# Editing a nanobody against a BolA family protein

The target was a BolA family protein from Alteromonadaceae: MSINQTIQDMIINEITDAQVTVNNVGNGHFSLVVTAQAFVGKNMLAKHKLVLSAIAPLMTGPSAPVHAIDNLKTMLPTP

The starting nanobody, numbered sequentially along its chain, was: QVQLQESGGGLVQPGGSLRLSCAASGTIVSDTDLGWYRQAPGKERELVASIYVIGIKGYAESVEGRFTISRDNVKNTLYLQMNSLKPEDTAMYYCRDFFSDSWGQGTQVTVSS

Computed backbone of the complex, before any changes:
């Protein structure tokens, strides 16, 4: 299973209906776009915190496969 | 106690660049979650960029690709590099420490049309 798929799966495990785009920019750096109904009614900080909690296990520890998220974009679904 | 002091604002032409600084004391910039907010006249304060201890950066859609948040652990300072400035970016800019819920006093950015 690719690291991109692992990131997607961990986000969807916490945010069931999320649509997740993962761009691997190299050297353990990624950019993410997460679209989810769970974001409705939340400000940007609250939306970021939902994603942070989902992927923290991939970013902590000496062997963490994700070193940084250079850009986290959190979006509402299009009506 | 946490103290934050912004600087680097000013008057700039559209398309120009500015770098804002937020000097911190009472906290270590690598040990907390930090953000830049802005408030234009008659509007609510909005988060435009954030940087989290865990190594995540996020941006509002209106500034994505133009603004870059960063920190310097030696100087204990948060930065916002603002490129390709537009009149719509005119606002008072504030830094915030999310852990202590502390704010700076703000620095004005004015982009003339």
């Amino acid at each position: 299973m690719s690291i991109n798929q692992t990131i997607q799966d961990m986000i969807i495990n916490e945010i069931t209906d999320a649509q997740v785009t993962v761009n691997n920019v190299g050297n353990g750096h990624f950019s993410l776009v997460v679209t989810a109904q769970a974001f409705v009614g939340k400000n940007m900080l609250a939306k970021h915190k939902l994603v942070l909690s989902a992927i923290a296990p991939l970013m902590t520890g000496p062997s963490a496969p994700v070193h940084a998220i250079d850009n986290l974009k959190t979006m509402l679904p299009t009506p | 106690q946490v103290q934050l002091q912004e600087s680097g604002g000013g008057l700039v032409q559209p398309g120009g660049s500015l770098r804002l600084s937020c000097a911190a004391s009472g906290t270590i910039v690598s040990d907390t979650d930090l953000g830049w907010y802005r408030q234009a006249p008659g509007k609510e304060r909005e988060l435009v960029a954030s940087i989290y201890v865990i190594g995540i950066k996020g941006y509002a859609e209106s500034v994505e690709g133009r603004f870059t948040i960063s920190r310097d652990n030696v100087k204990n300072t948060l930065y916002l590099q603002m490129n390709s400035l537009k009149p719509e970016d005119t606002a008072m800019y504030y830094c915030r420490d999310f852990f202590s819920d502390s704010w700076g006093q703000g620095t004005q950015v004015t982009v003339s049309s």

All structures, and all verdicts on whether an edit strengthened, weakened or maintained binding, were computed rather than measured.

1. Phe98→Val changed a CDR3 residue that rested against the target's Leu45. Predicted binding was far weaker, and no reliable complex emerged. Valine may have been too short to reach the leucine.

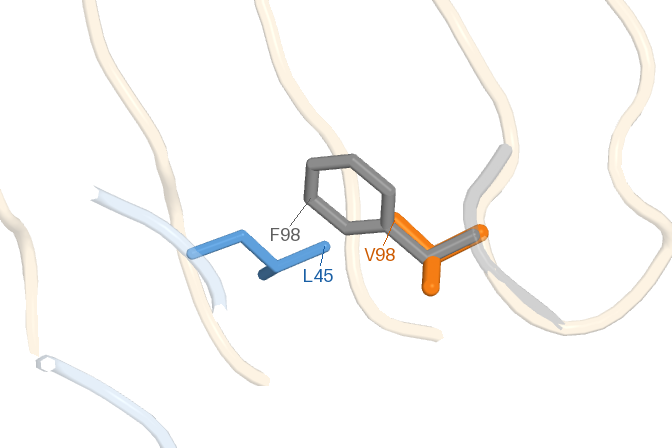
Phe98→Val on the template's pose, with the old side chain gray, the new one orange and target Leu45 blue. The close-ups each come from a single predicted structure, whose polar contacts are dashed; the discussion ignores those that don't recur across predictions.

2. Phe98→His offered target Leu45 a different ring in place of phenylalanine. The edit was predicted to be very damaging, leaving the binding mode uncertain. Histidine was probably too polar for this hydrophobic contact.

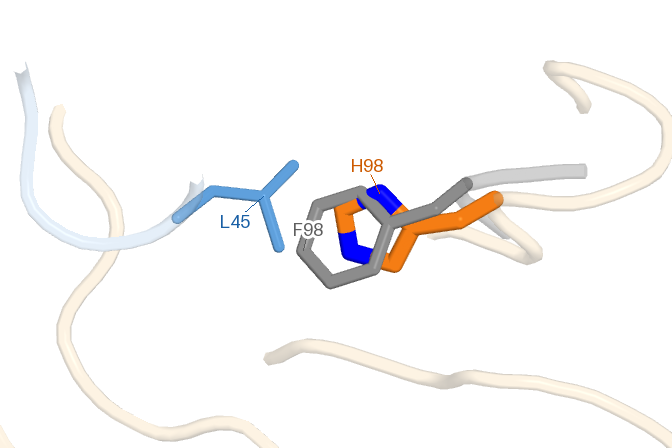
Phe98→His beside target Leu45.

3. Lys57→Pro altered a CDR2 residue whose backbone hydrogen-bonded to the backbones of target Ile69 and Leu72. The variant ranked far worse and could not be placed with confidence. Proline lacks an amide hydrogen and restricts the chain's shape, so it likely disrupted this strand-like pairing.

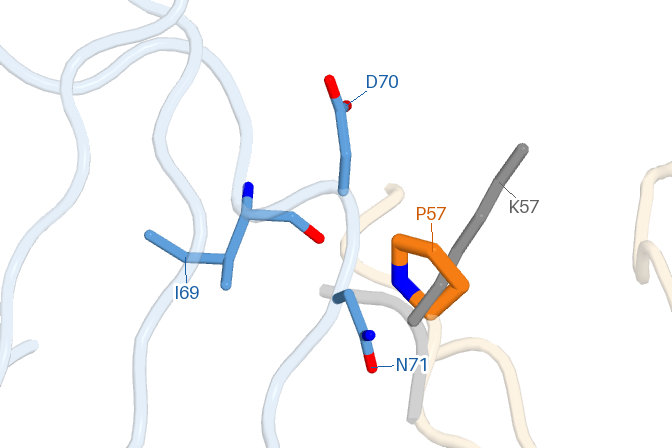
Lys57→Pro on the template's pose, with target Ile69, Asp70 and Asn71.

4. Ile54→Thr replaced a CDR2 side chain lying against the target's helical residues Ala56 and Met59. The predicted effect was strongly negative. Threonine kept only the Met59 contact, and binder Gly55 lost its backbone hydrogen bond to target Ile69. The larger, nonpolar isoleucine may have held the loop in place.

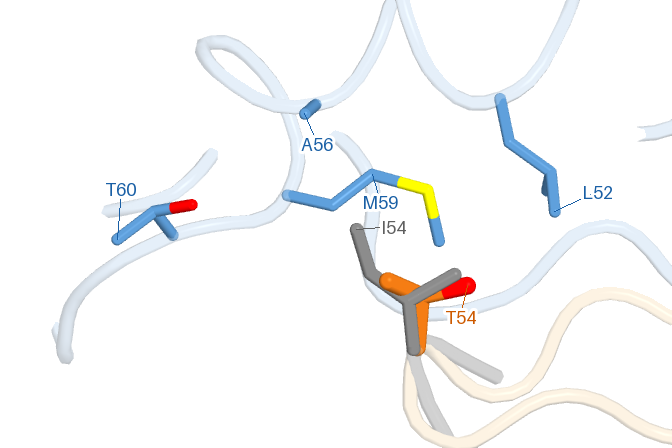
Ile54→Thr with target Leu52, Ala56, Met59 and Thr60.

5. Tyr52→Leu removed a CDR2 ring that contacted target Leu45, His48 and Leu52 and hydrogen-bonded to His48. Predicted binding fell sharply, with no dependable pose. Leucine presumably could replace neither the broad ring nor its hydrogen bond.

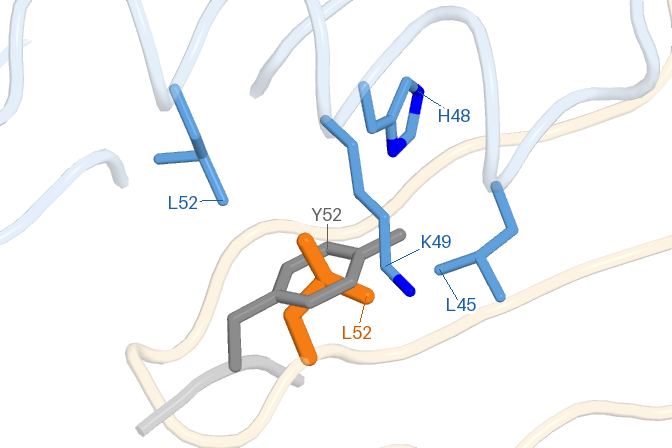
Tyr52→Leu with target Leu45, His48, Lys49 and Leu52.

6. Phe98→Met exchanged the ring touching target Leu45 for a flexible chain. This was predicted to be advantageous, and the variant replaced the starting design as the template. Methionine retained the Leu45 contact. Longer than valine and less polar than histidine, it may also have fitted the leucine more easily than rigid phenylalanine.

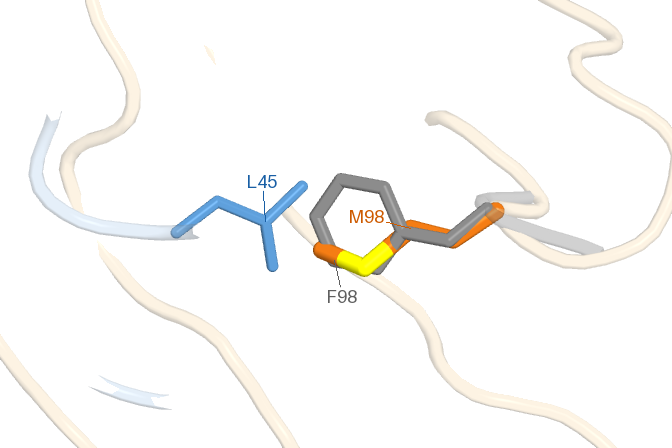
Phe98→Met beside target Leu45.

7. Ile56→Val shortened a CDR2 side chain nestled among target Leu52, Ile55, Met59, Ile69 and Leu72. The variant ranked better and became the template. Valine kept these neighbours except Ile55. The contacts alone did not explain the gain, though a smaller branched residue may have sat more comfortably in this hydrophobic patch.

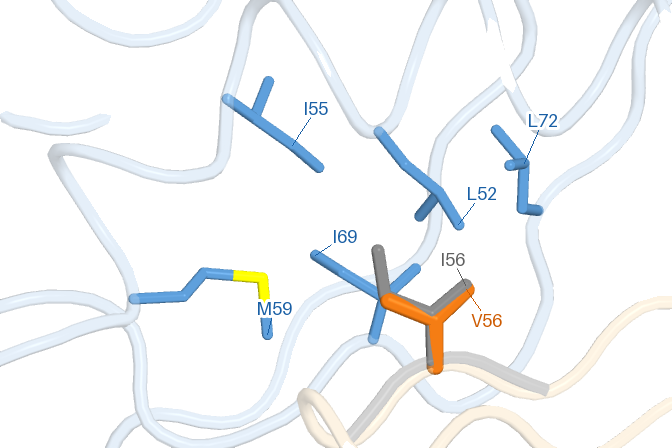
Ile56→Val among target Leu52, Ile55, Met59, Ile69 and Leu72.

8. Tyr59→Glu put a charge at a CDR2 position that, in the template, only grazed target Met44, Asp70, Asn71 and Leu72. Predicted binding was weaker. Yet glutamate made a salt bridge with target Lys73, a hydrogen bond to Asn71 and a backbone pairing with Leu72. Binder Glu64 lost its own bond to Asn71, suggesting that the glutamates competed for partners.

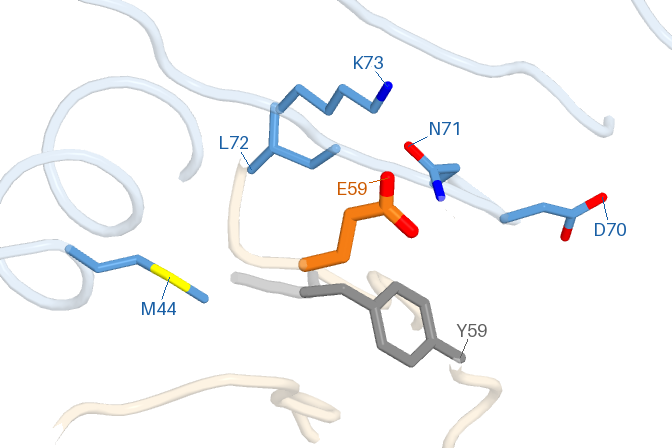
Tyr59→Glu with target Met44, Asp70, Asn71, Leu72 and Lys73.

9. Tyr59→Trp enlarged the same lightly engaged ring. The edit was predicted to be tolerated, ranking about level with the template, and was not kept. The nanobody adopted a different pose, with tryptophan against target His67 and backbone hydrogen bonds to His29 and His67. The tie therefore said little about its fit in the original pose.

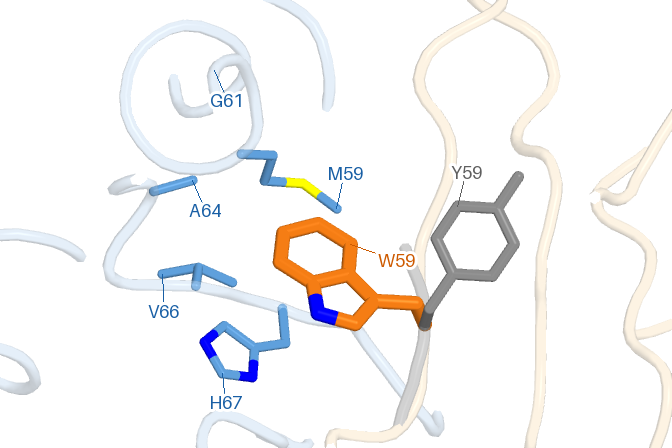
Tyr59→Trp near target Met59, Val66 and His67, with the template laid onto the variant's pose.

10. Gly58→Asn added a side chain where CDR2 just brushed target Met44, His48, Asn71 and Leu72. The variant ranked far worse, without a credible complex. Glycine's slight contacts may have concealed a tight space beside the paired backbones.

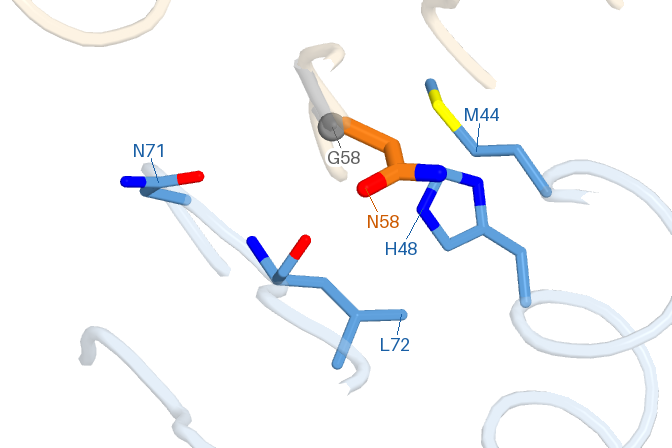
Gly58→Asn on the template's pose, with target Met44, His48, Asn71 and Leu72.

11. Lys57→Tyr changed the residue whose backbone paired with target Ile69 and Leu72. The predicted effect was neutral, and lysine stayed. Tyrosine preserved the pairing and added contact with target Asp70. Taken with the proline variant, this suggested that the backbone mattered more here than the side chain.

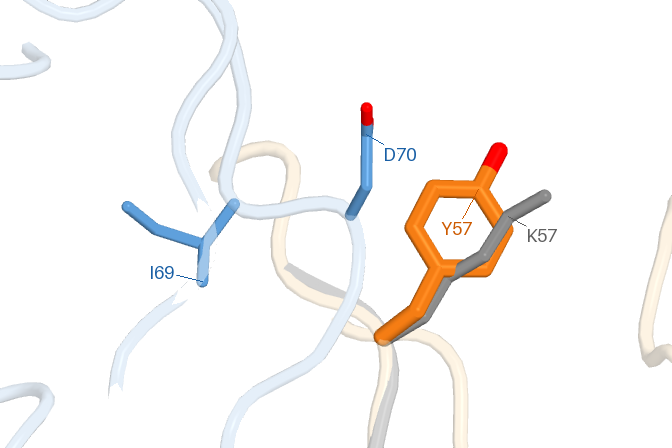
Lys57→Tyr beside target Ile69 and Asp70.

12. Gly58→His introduced a ring where glycine skimmed target Met44, His48, Asn71 and Leu72. Predicted binding was much weaker, and the pose was unresolved. As with asparagine, crowding was a plausible cause.

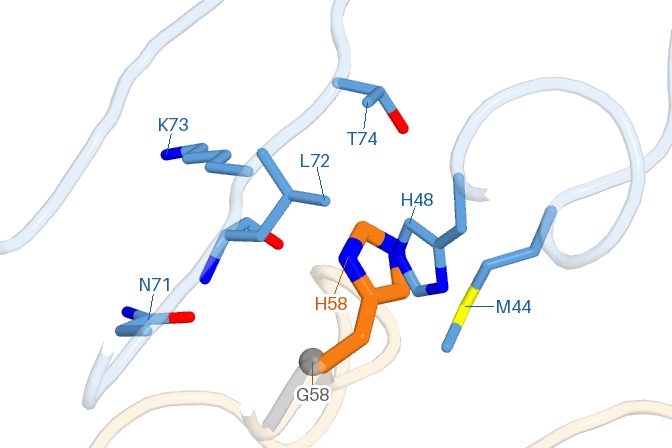
Gly58→His on the template's pose, with target Met44, His48 and Asn71 through Thr74.

13. Ser50→Arg replaced a small CDR2 residue hydrogen-bonded to target His48. The edit was predicted to be severely damaging and gave no trustworthy arrangement. Arginine was probably too large for serine's place against the helix.

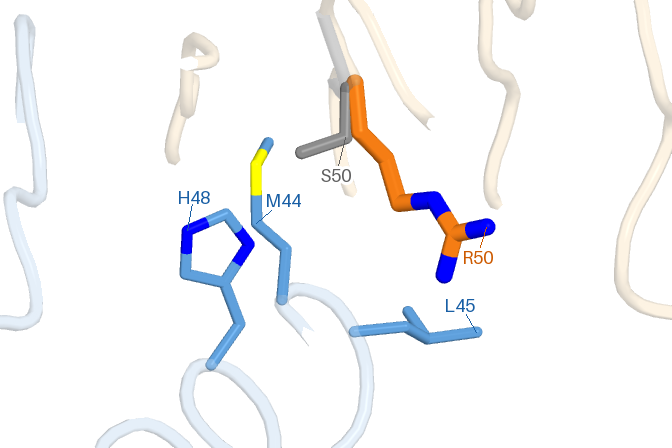
Ser50→Arg on the template's pose, with target Met44, Leu45 and His48.

14. Tyr52→His substituted a smaller polar ring for the one spanning target Leu45, His48 and Leu52. The variant ranked far below the template, with no reliable placement. Although histidine can hydrogen-bond, it likely lacked tyrosine's reach and suited the leucines less well.

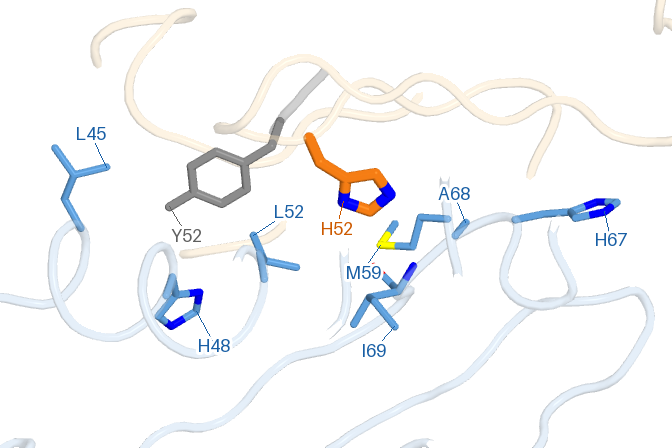
Tyr52→His with target residues including Leu45, His48 and Leu52.

15. Ser50→Asp swapped the serine bonded to target His48 for an acid. The predicted effect was heavily negative, and no convincing complex formed. Aspartate can pair with histidine, but, like arginine, it may have brought more bulk and charge than this site could bury.

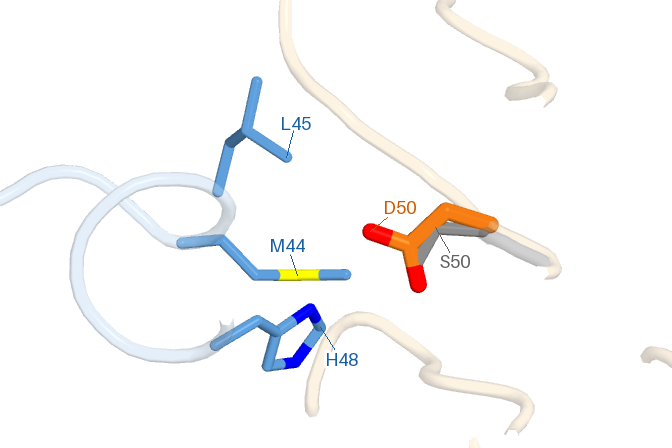
Ser50→Asp on the template's pose, with target Met44, Leu45 and His48.

16. Gly58→Ser made a modest addition to the glycine bordering target Met44, His48, Asn71 and Leu72. Predicted binding dropped steeply, leaving the pose in doubt. That so small a residue failed suggested either very little room or a backbone shape that favored glycine.

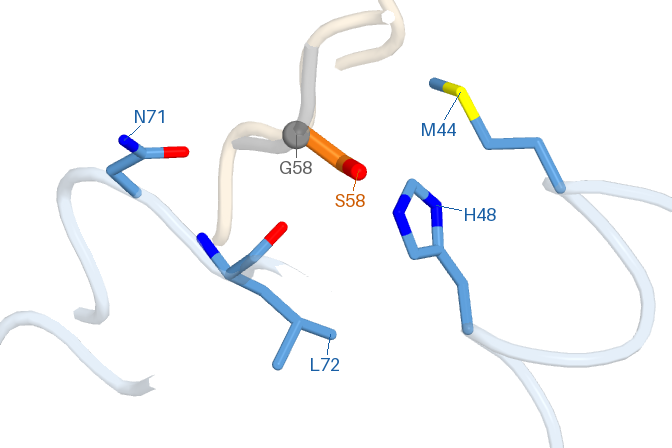
Gly58→Ser on the template's pose, with target Met44, His48, Asn71 and Leu72.

17. Gly58→Tyr placed a large aromatic group at that same point of glancing contact. The variant ranked much worse. The nanobody bound differently in the model, with tyrosine hydrogen-bonded to target His29 and lying against His29, His67 and Ala68. These contacts apparently could not make up for leaving the original arrangement.

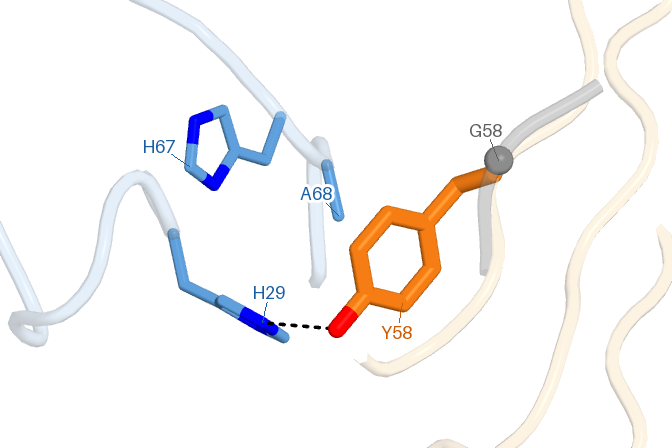
Gly58→Tyr near target His29, His67 and Ala68, with the template laid onto the variant's pose.

18. Tyr52→Phe removed only the hydroxyl from the residue that covered target Leu45 and Leu52 and bonded to His48. This was predicted to be highly damaging, and no pose was well supported. Alongside the leucine and histidine variants, it implied a need for the hydroxyl, held in position by a full-sized ring.

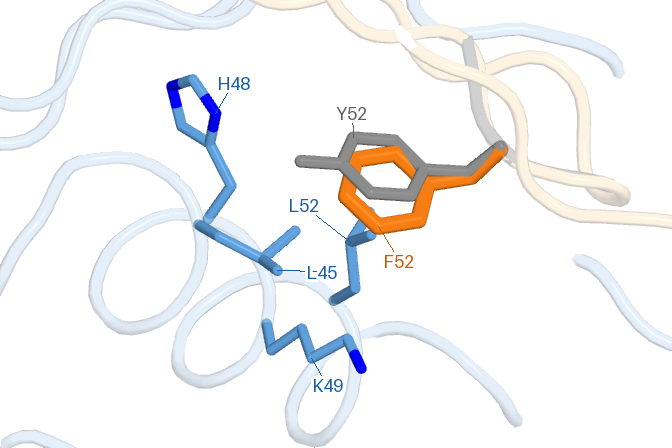
Tyr52→Phe with target Leu45, His48, Lys49 and Leu52.

19. Gly55→Asn added a side chain to a CDR2 residue whose backbone paired with target Ile69. Predicted binding was stronger, and the edit was kept. Asparagine preserved that pairing, hydrogen-bonded to the backbone of target His67 and touched Ala68, while binder Ile54 gained contact with target Leu52. Asparagine readily adopts turn shapes typical of glycine, so it probably reached the target's loop without distorting CDR2.

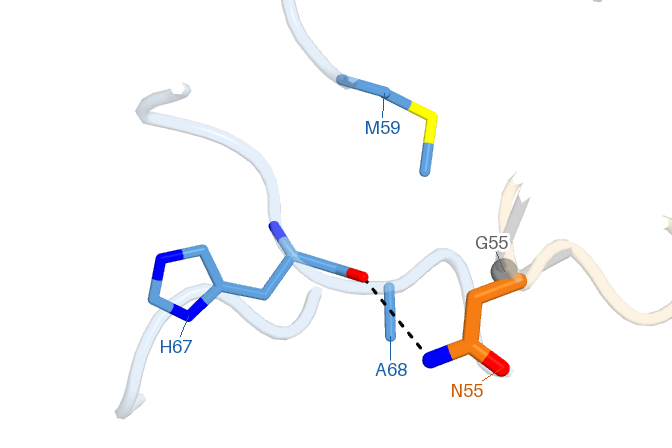
Gly55→Asn with target Met59, His67 and Ala68.

The best design carried Gly55→Asn/Ile56→Val/Phe98→Met, ranked far better than the start and had a confidently predicted interface: QVQLQESGGGLVQPGGSLRLSCAASGTIVSDTDLGWYRQAPGKERELVASIYVINVKGYAESVEGRFTISRDNVKNTLYLQMNSLKPEDTAMYYCRDMFSDSWGQGTQVTVSS

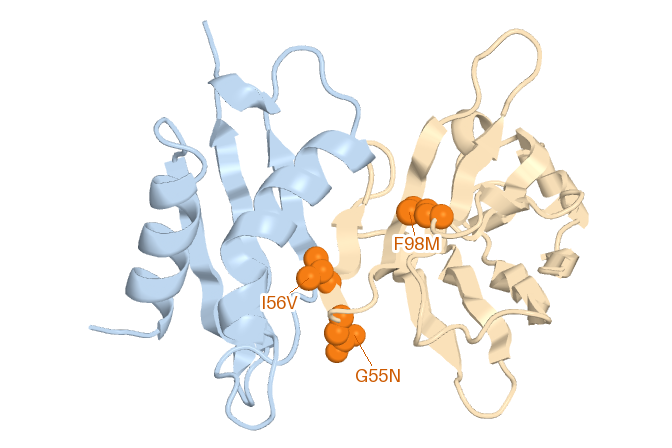
The final complex, with the target pale blue, the binder pale orange and the side chains of Asn55, Val56 and Met98 as orange spheres.

The predictions favored a binder that engaged this target mainly through CDR2. Target His48 called for the hydroxyl-bearing binder residues Ser50 and Tyr52, while the hydrophobic patch around target Leu52 and Met59 suited nonpolar, branched Ile54 and Val56. Binder Asn55 and Lys57 paired with the target's backbone, with asparagine adding a side-chain hydrogen bond and position 57 also accepting tyrosine. In CDR3, flexible, nonpolar Met98 was the best partner tried for target Leu45.

Other binder contacts were present but never edited: Leu47 lay against target Met44 and Leu45, and Asp33 and Glu64 formed salt bridges with target Lys49 and Lys73, respectively.

On the binder, the predictions argued against any side chain tried at 58, proline at 57, charged residues at 50, substitutes for Tyr52, threonine at 54, glutamate at 59, and short or polar residues at 98. They favored preserving the backbone pairing and the bonds to target His48 while refining the fit around them.